Q: The site on this DUF892 family protein from an Actinomycetes bacterium is mostly helical, with many carboxylates and a few nonpolar side chains. How can a nanobody grip a surface that is so comfortable in water?

The target sequence: MAVPGKTIESPRELFFNKLGAALTMEETILELLEKLQEEAHDPALRRNLKQHHRETQGHVENLNQVFTALGRKPEEQPCPAIEGLKKEGDQLLGRVGESLVDSAILDGVIETEHYEIAVYDALIIKAERMGDDDVIALLNENIEEEEATLKKAIAAAEQFAKTTVRQTA

The starting nanobody: EVQLVESGGGLVQAGGSLRLFCAASGFDLSNSTMAWLRQAPGKRREWVALIYIGRPNRYADSVKDRFTISRDNAKNTVSLQMNSLKPEDTAIYFCARATLKKDRLWGQGTQVTVSS

Co-folded model of the target and the binder:
């Protein structure tokens, strides 16, 4: 029904557009995490990726509930940014040697988590103006899990950097 | 057992101040986003203040610049300083963990009554 070139004119429609883009973002990340679990070498990294896949399934469920709580049917919107992050990560993995795969995965995880956190920050700001504490709580659950994942990814990346930088005789 | 217990409510004249406290047991407040909410008779529950882990605190427009949320990680408490109180602030005030995990954790509430 949208007319090509139609302007988003209301804060409510901007929120739903951004919410729909977040839904596409999380669905794309589910696919990415499935691939990364197969590519990762380190067992702890694989376990963390599997755990975050389960968390991300929950994030999709929470986003659907935000739509429903606000009287709307869930509706995906394009998210070119996540497609670009996925493409960049896939290209890098095709170029690194086996000893660098886990480091490349962690770089991509860190970058993706920062983007997700930014998306949720903006959604939460808008949700606060709407005054619905259930919507705020749903979005907050998602951002808190993303922040925890980022913290773990940074710690893991620091450890891999120590081991991969050391010279061999 | 995980618990939230509110205290500090009471009767106060308009223009006065109160400080509410929320004591948590069974979990660490430093790792949780916490909220104060309130419910006046015959009205829907509304959020009043939010204290995030890594973002600025937020306030409902009706209380902005009059209420301050803070946390004391050593005592595992969240507090709400309420200044310049108005009769419209009369409500039961609840502390909550801002999450929708199963059985979202609520306190039992503390009554605040502001007389004209």
């Amino acid at each position: 029904m949208a007319v090509p070139g139609k302007t988003i004119e209301s804060p409510r429609e901007l929120f739903f557009n951004k919410l729909g883009a977040a839904l596409t973002m999380e669905e794309t990340i589910l696919e990415l995490l499935e691939k990364l679990q197969e590519e990762a070498h380190d067992p702890a990294l694989r376990r963390n990726l599997k755990q975050h896949h389960r968390e991300t399934q929950g994030h999709v469920e929470n986003l659907n509930q935000v739509f429903t709580a606000l009287g709307r049917k869930p509706e995906e919107q394009p998210c070119p940014a996540i497609e670009g992050l996925k493409k960049e990560g896939d290209q890098l993995l095709g170029r690194v040697g086996e000893s660098l795969v886990d480091s490349a995965i962690l770089d991509g995880v860190i970058e993706t988590e920062h983007y997700e956190i930014a998306v949720y920050d903006a959604l939460i700001i808008k949700a606060e103006r709407m005054g619905d504490d259930d919507v705020i709580a749903l979005l907050n659950e998602n951002i808190e899990e993303e922040e925890a994942t980022l913290k773990k990814a940074i710690a893991a990346a620091e450890q891999f950097a120590k081991t991969t930088v050391r010279q061999t005789a | 057992e995980v618990q939230l217990v509110e205290s500090g409510g009471g009767l106060v004249q308009a223009g006065g101040s109160l400080r509410l406290f929320c004591a948590a047991s069974g979990f660490d407040l430093s790792n949780s986003t916490m909220a104060w909410l309130r419910q006046a008779p015959g009205k829907r529950r509304e959020w009043v203040a939010l204290i995030y882990i890594g973002r600025p605190n937020r306030y409902a427009d009706s209380v902005k610049d009059r209420f301050t949320i803070s946390r004391d990680n050593a005592k595992n408490t969240v507090s709400l300083q309420m200044n310049s109180l108005k009769p419209e602030d009369t409500a039961i005030y609840f502390c909550a963990r801002a999450t929708l995990k199963k059985d979202r954790l609520w306190g039992q509430g503390t009554q605040v009554t502001v007389s004209s």

A: It has to repay the cost of displacing that water with complementary contacts. All structures and outcomes here are computed predictions, not measurements. Numbering is sequential along each chain, and every mutation is made in the parent, the best nanobody so far.

Q: In CDR3, the backbone of A98 hydrogen-bonds to target N140, while T99 grazes target A137 and E141. Does A98->D/T99->A show enhanced affinity over the parent?

A: No, predicted affinity is diminished, and no reliable pose emerges. A new carboxylate may be unwelcome on this acidic surface, but the two mutations cannot be separated.

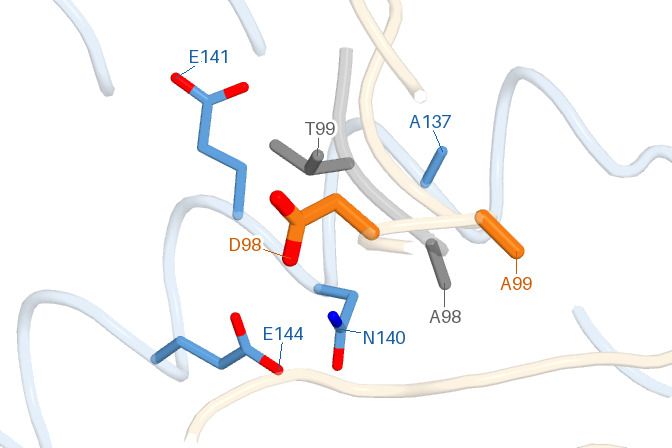
A98->D/T99->A laid onto the parent's pose, with old side chains gray, new ones orange and target A137, N140, E141 and E144 blue. Each close-up shows one of several predicted models, with close polar atoms joined by dashes; only those that persist from model to model count as bonds in the text.

Q: Binder L100 rests against target A137 and L138. Is T99->F/L100->H a stronger or weaker binder than the parent?

A: Weaker, by prediction, with an uncertain pose. Either bulk at 99 or polarity at 100 could be responsible.

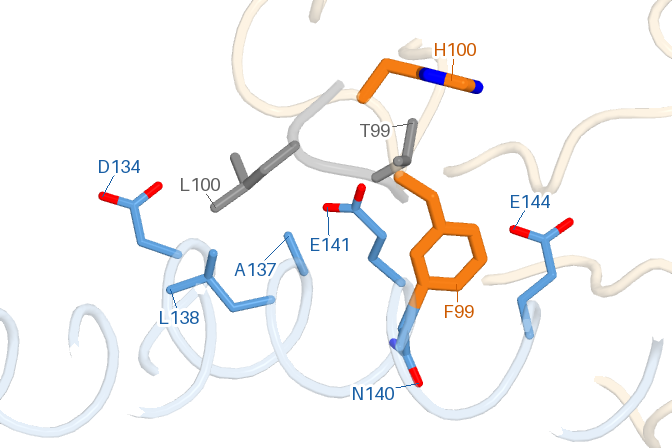
T99->F/L100->H near target A137, L138 and E141.

Q: Does T99->Y alone, at that glancing contact with target A137 and E141, favour or disfavour binding?

A: It disfavours predicted binding. The variant cannot be placed with confidence, but a large ring may not fit this part of the loop.

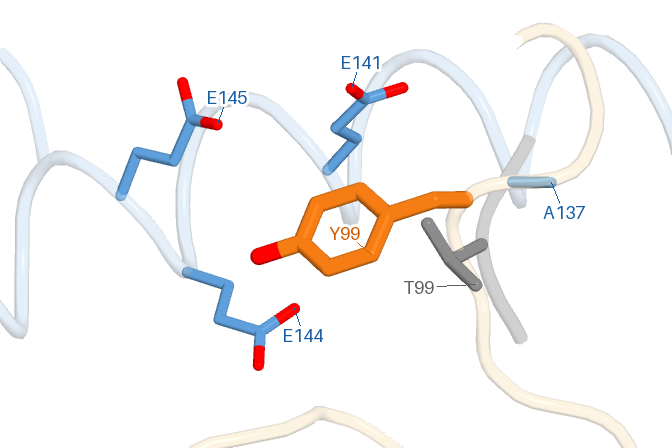
T99->Y near target A137, E141, E144 and E145.

Q: In CDR2, Y52 hydrogen-bonds to target E128. After Y52->I, how well does the nanobody bind?

A: Probably less well, the prediction says, and it offers no dependable pose. Isoleucine has neither the hydroxyl nor the ring, so the lost hydrogen bond is a plausible cause.

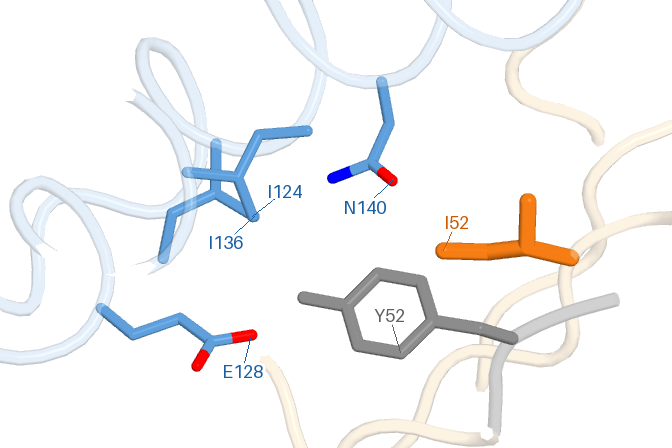
Y52->I near target I124, E128, I136 and N140.

Q: Back at A98, with its backbone bond to target N140, does A98->F show enhanced affinity?

A: Yes, predicted affinity is greatly enhanced, and this variant becomes the parent. F98 lies against target I136 and A137, probably burying nonpolar surface that alanine leaves uncovered. Binder R104 also settles against target D134, while binder T33 loses its backbone bond to target E144 and binder R55 its salt bridge to target D121.

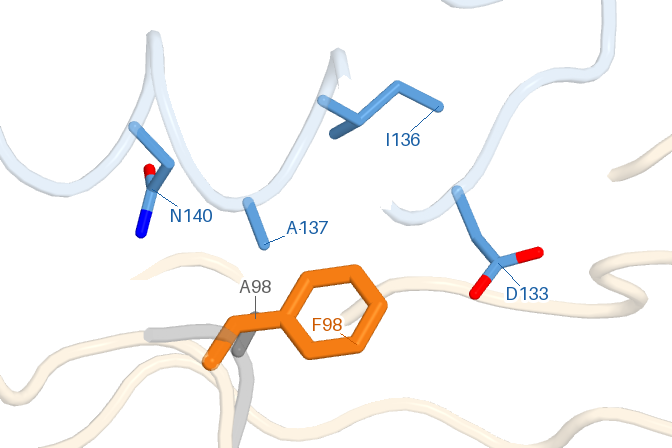
A98->F near target D133, I136, A137 and N140.

Q: R55 in CDR2 now hydrogen-bonds to target N140, touches I143 and forms a salt bridge with E147. Is R55->N stronger or weaker?

A: Much weaker, as modelled. N55 hydrogen-bonds to target D121, binder T33 regains its backbone bond, and binder Y52 meets target I124. These gains apparently cannot replace arginine's reach and positive charge.

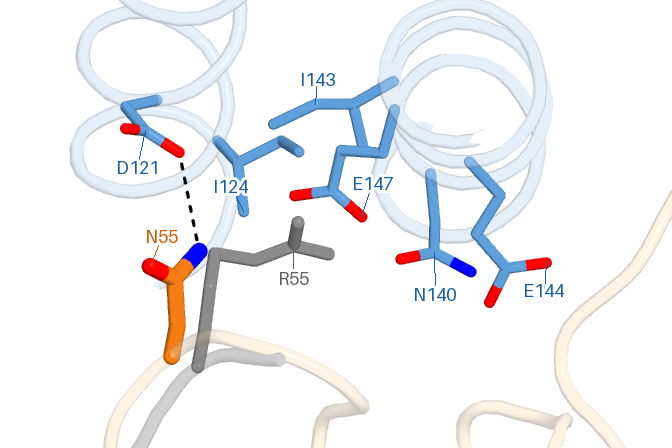
R55->N near target D121, N140, I143 and E147.

Q: F98->H puts a different ring against target I136 and A137. Does that favour or disfavour binding?

A: It strongly disfavours predicted binding. H98 touches target D133 and A137 and hydrogen-bonds to the D133 backbone, and binder R55 regains target D121. Contact with target I136 is gone, suggesting that nonpolar burial matters more here than an added hydrogen bond.

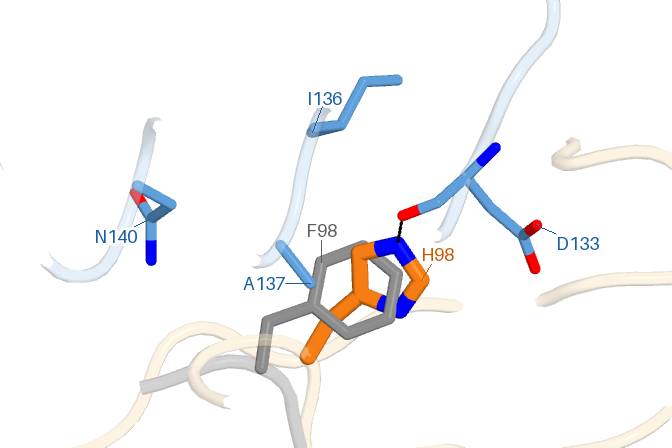
F98->H near target D133, I136 and A137.

Q: L50 in CDR2 touches target I136, and binder T99 now has no lasting contact. How well does the nanobody bind after L50->Y/T99->S?

A: It is expected to bind far less well, and its pose is unresolved. Tyrosine may crowd the space around target I136, though serine could also unsettle CDR3.

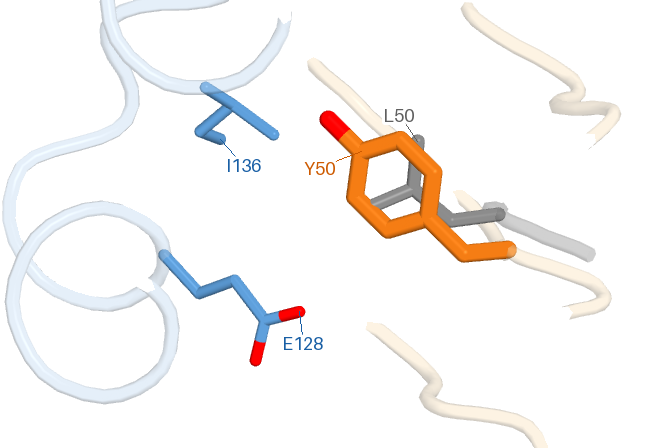
L50->Y near target E128 and I136.

Q: R104 in CDR3 lies against target D133 and D134, forms salt bridges with both and hydrogen-bonds to the D133 backbone. Does R104->G enhance affinity?

A: No, computed affinity is diminished. G104 makes no persistent contact, and losing the positive partner of those two carboxylates is the likely cost.

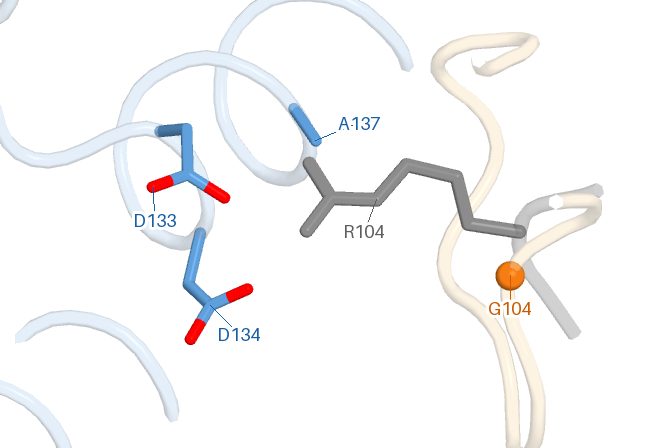
R104->G near target D133, D134 and A137.

Q: F98->K replaces the ring on target I136 and A137 with a positive side chain. Is that variant stronger or weaker?

A: Much weaker in the prediction, with no trustworthy pose. Even on an acidic target, a charged group is probably a poor cover for a nonpolar patch.

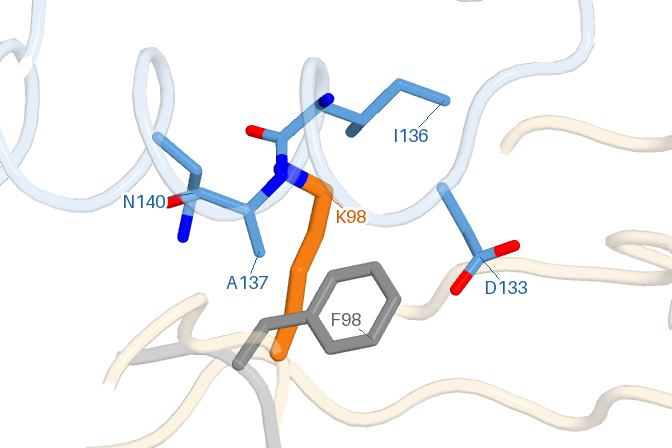
F98->K laid onto the parent's pose, near target D133, I136 and A137.

Q: R58 in CDR2 leans on target E128 and forms a salt bridge with it. Does R58->E favour or disfavour binding?

A: It strongly disfavours modelled binding, leaving no convincing placement. Reversing the charge likely turns attraction into repulsion.

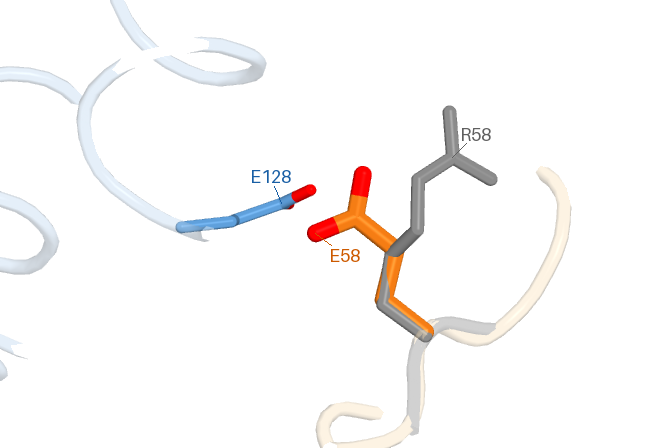
R58->E near target E128.

Q: G54 in CDR2 has no consistent contact with the target. How well does the nanobody bind after G54->F?

A: Probably better, according to the prediction, so this becomes the parent. F54 lies along target E144 and E147, plausibly using the nonpolar stems of those glutamates. Binder R55 also shifts, leaving target N140, I143 and E147 to touch I124 and form salt bridges with D121 and E128. Either change may contribute.

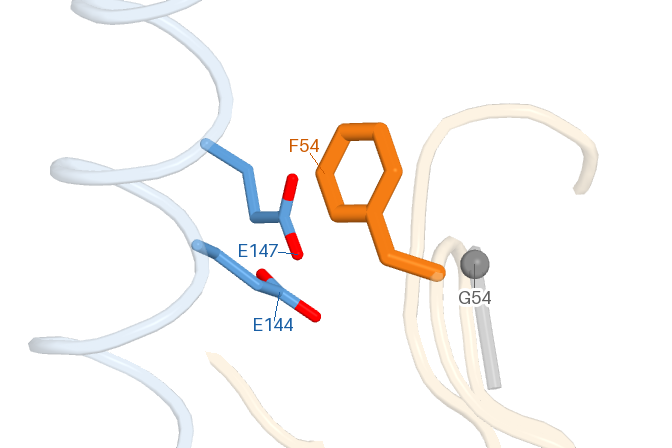
G54->F near target E144 and E147.

Q: F98->I offers target I136 and A137 a branched hydrocarbon in place of the ring. Is affinity enhanced?

A: No, predicted affinity is diminished. I98 keeps target A137 but loses I136. Elsewhere, binder L100 gains contact with target L138, and framework R45 loses a salt bridge to target D134. Being nonpolar seems insufficient without the ring's size and shape.

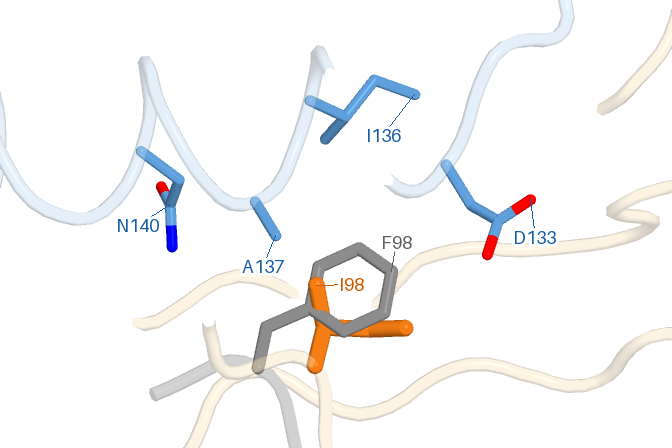
F98->I near target D133, I136 and A137.

Q: In this parent, L50 only brushes target E128 and I136, and L100 rests on target E141. Is L50->I/L100->P stronger or weaker?

A: Much stronger, by prediction, and it becomes the parent. I50 sits against target I136, while P100 spans target A137, L138 and E141. Binder W47 and F98 gain contact with target D133, and binder K101 gains a backbone hydrogen bond to target D134. The binder gives up T33's packing against target N140, R45's bridge to target D134 and W47's bond to the target E128 backbone.

Proline may hold CDR3 in a suitable shape, and isoleucine may fit more snugly, but neither can be credited alone.

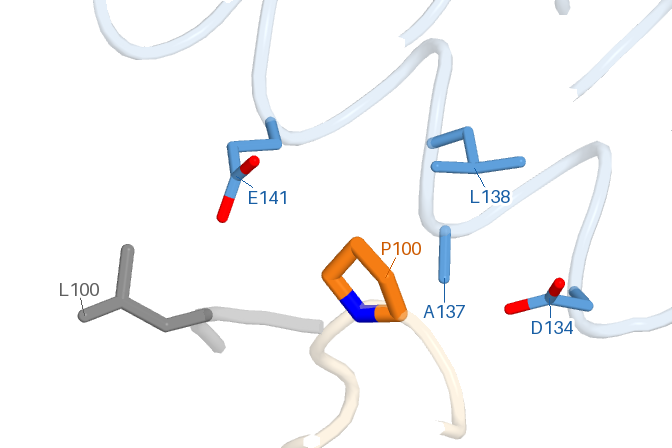
L100->P, with the earlier binder laid onto the new pose, near target D134, A137, L138 and E141.

Q: Binder R55 still bridges target D121 and E128 and touches I124. Does R55->G favour or disfavour binding?

A: It strongly disfavours predicted binding, and the pose becomes uncertain. Like asparagine, glycine removes a long positive side chain from among carboxylates, and it may also loosen the loop.

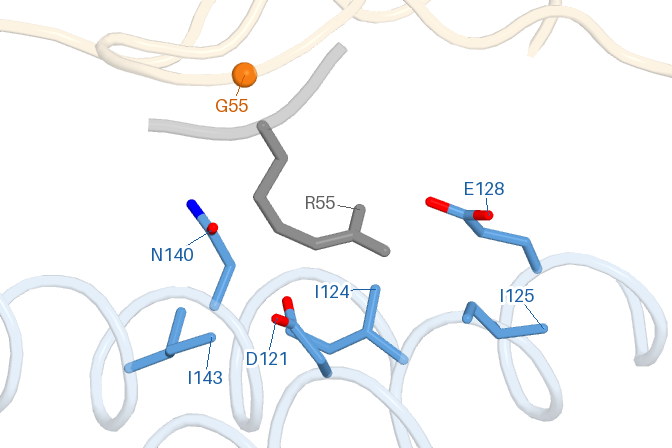
R55->G laid onto the parent's pose, near target D121, I124 and E128.

Q: I53 in CDR2 touches target E144, and binder F98 covers target D133, I136 and A137. How well does the nanobody bind after I53->P/F98->L?

A: Far less well, as modelled. P53 only skims target E144, and L98 keeps target I136 and A137 but not D133. Binder F54 loses both glutamate contacts, and R55 its bridge to target E128. New contacts from binder T33, W47 and K101 to target N140, G131 and D134, respectively, do not appear to compensate. Proline may distort CDR2, or leucine may fill the ring's space poorly.

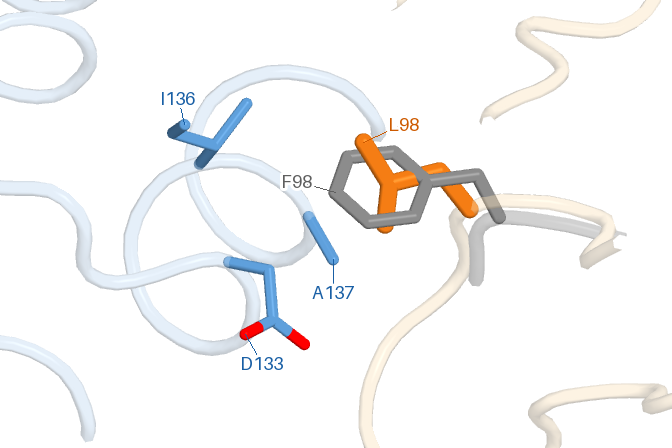
F98->L near target D133, I136 and A137.

Q: Which design comes out best overall?

A: The one carrying L50->I/G54->F/A98->F/L100->P, which has a confidently modelled interface and is predicted to bind far better than the start.

Its sequence: EVQLVESGGGLVQAGGSLRLFCAASGFDLSNSTMAWLRQAPGKRREWVAIIYIFRPNRYADSVKDRFTISRDNAKNTVSLQMNSLKPEDTAIYFCARFTPKKDRLWGQGTQVTVSS

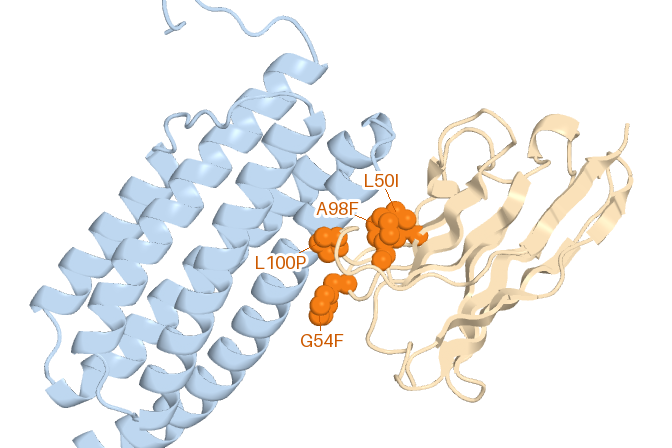
The whole final complex, with the target pale blue, the binder pale orange and side chains that differ from the start as orange spheres.

Q: What does this target want from a binder?

A: The predictions favour a nonpolar centre flanked by positive charge. Phenylalanine at binder 98 covers target I136 and A137. Binder R55, R58 and R104 pair with the target's carboxylates at D121, E128, D133 and D134, and binder Y52 hydrogen-bonds to target E128. They also favour F54 against target E144 and E147, and I50 together with P100 around the nonpolar patch.

They disfavour smaller, polar or charged residues at binder 98, removing those arginines or reversing their charge, isoleucine at 52 and tyrosine at 99. Positive charge seems to help where it meets a carboxylate, while the patch between is best left to hydrocarbon.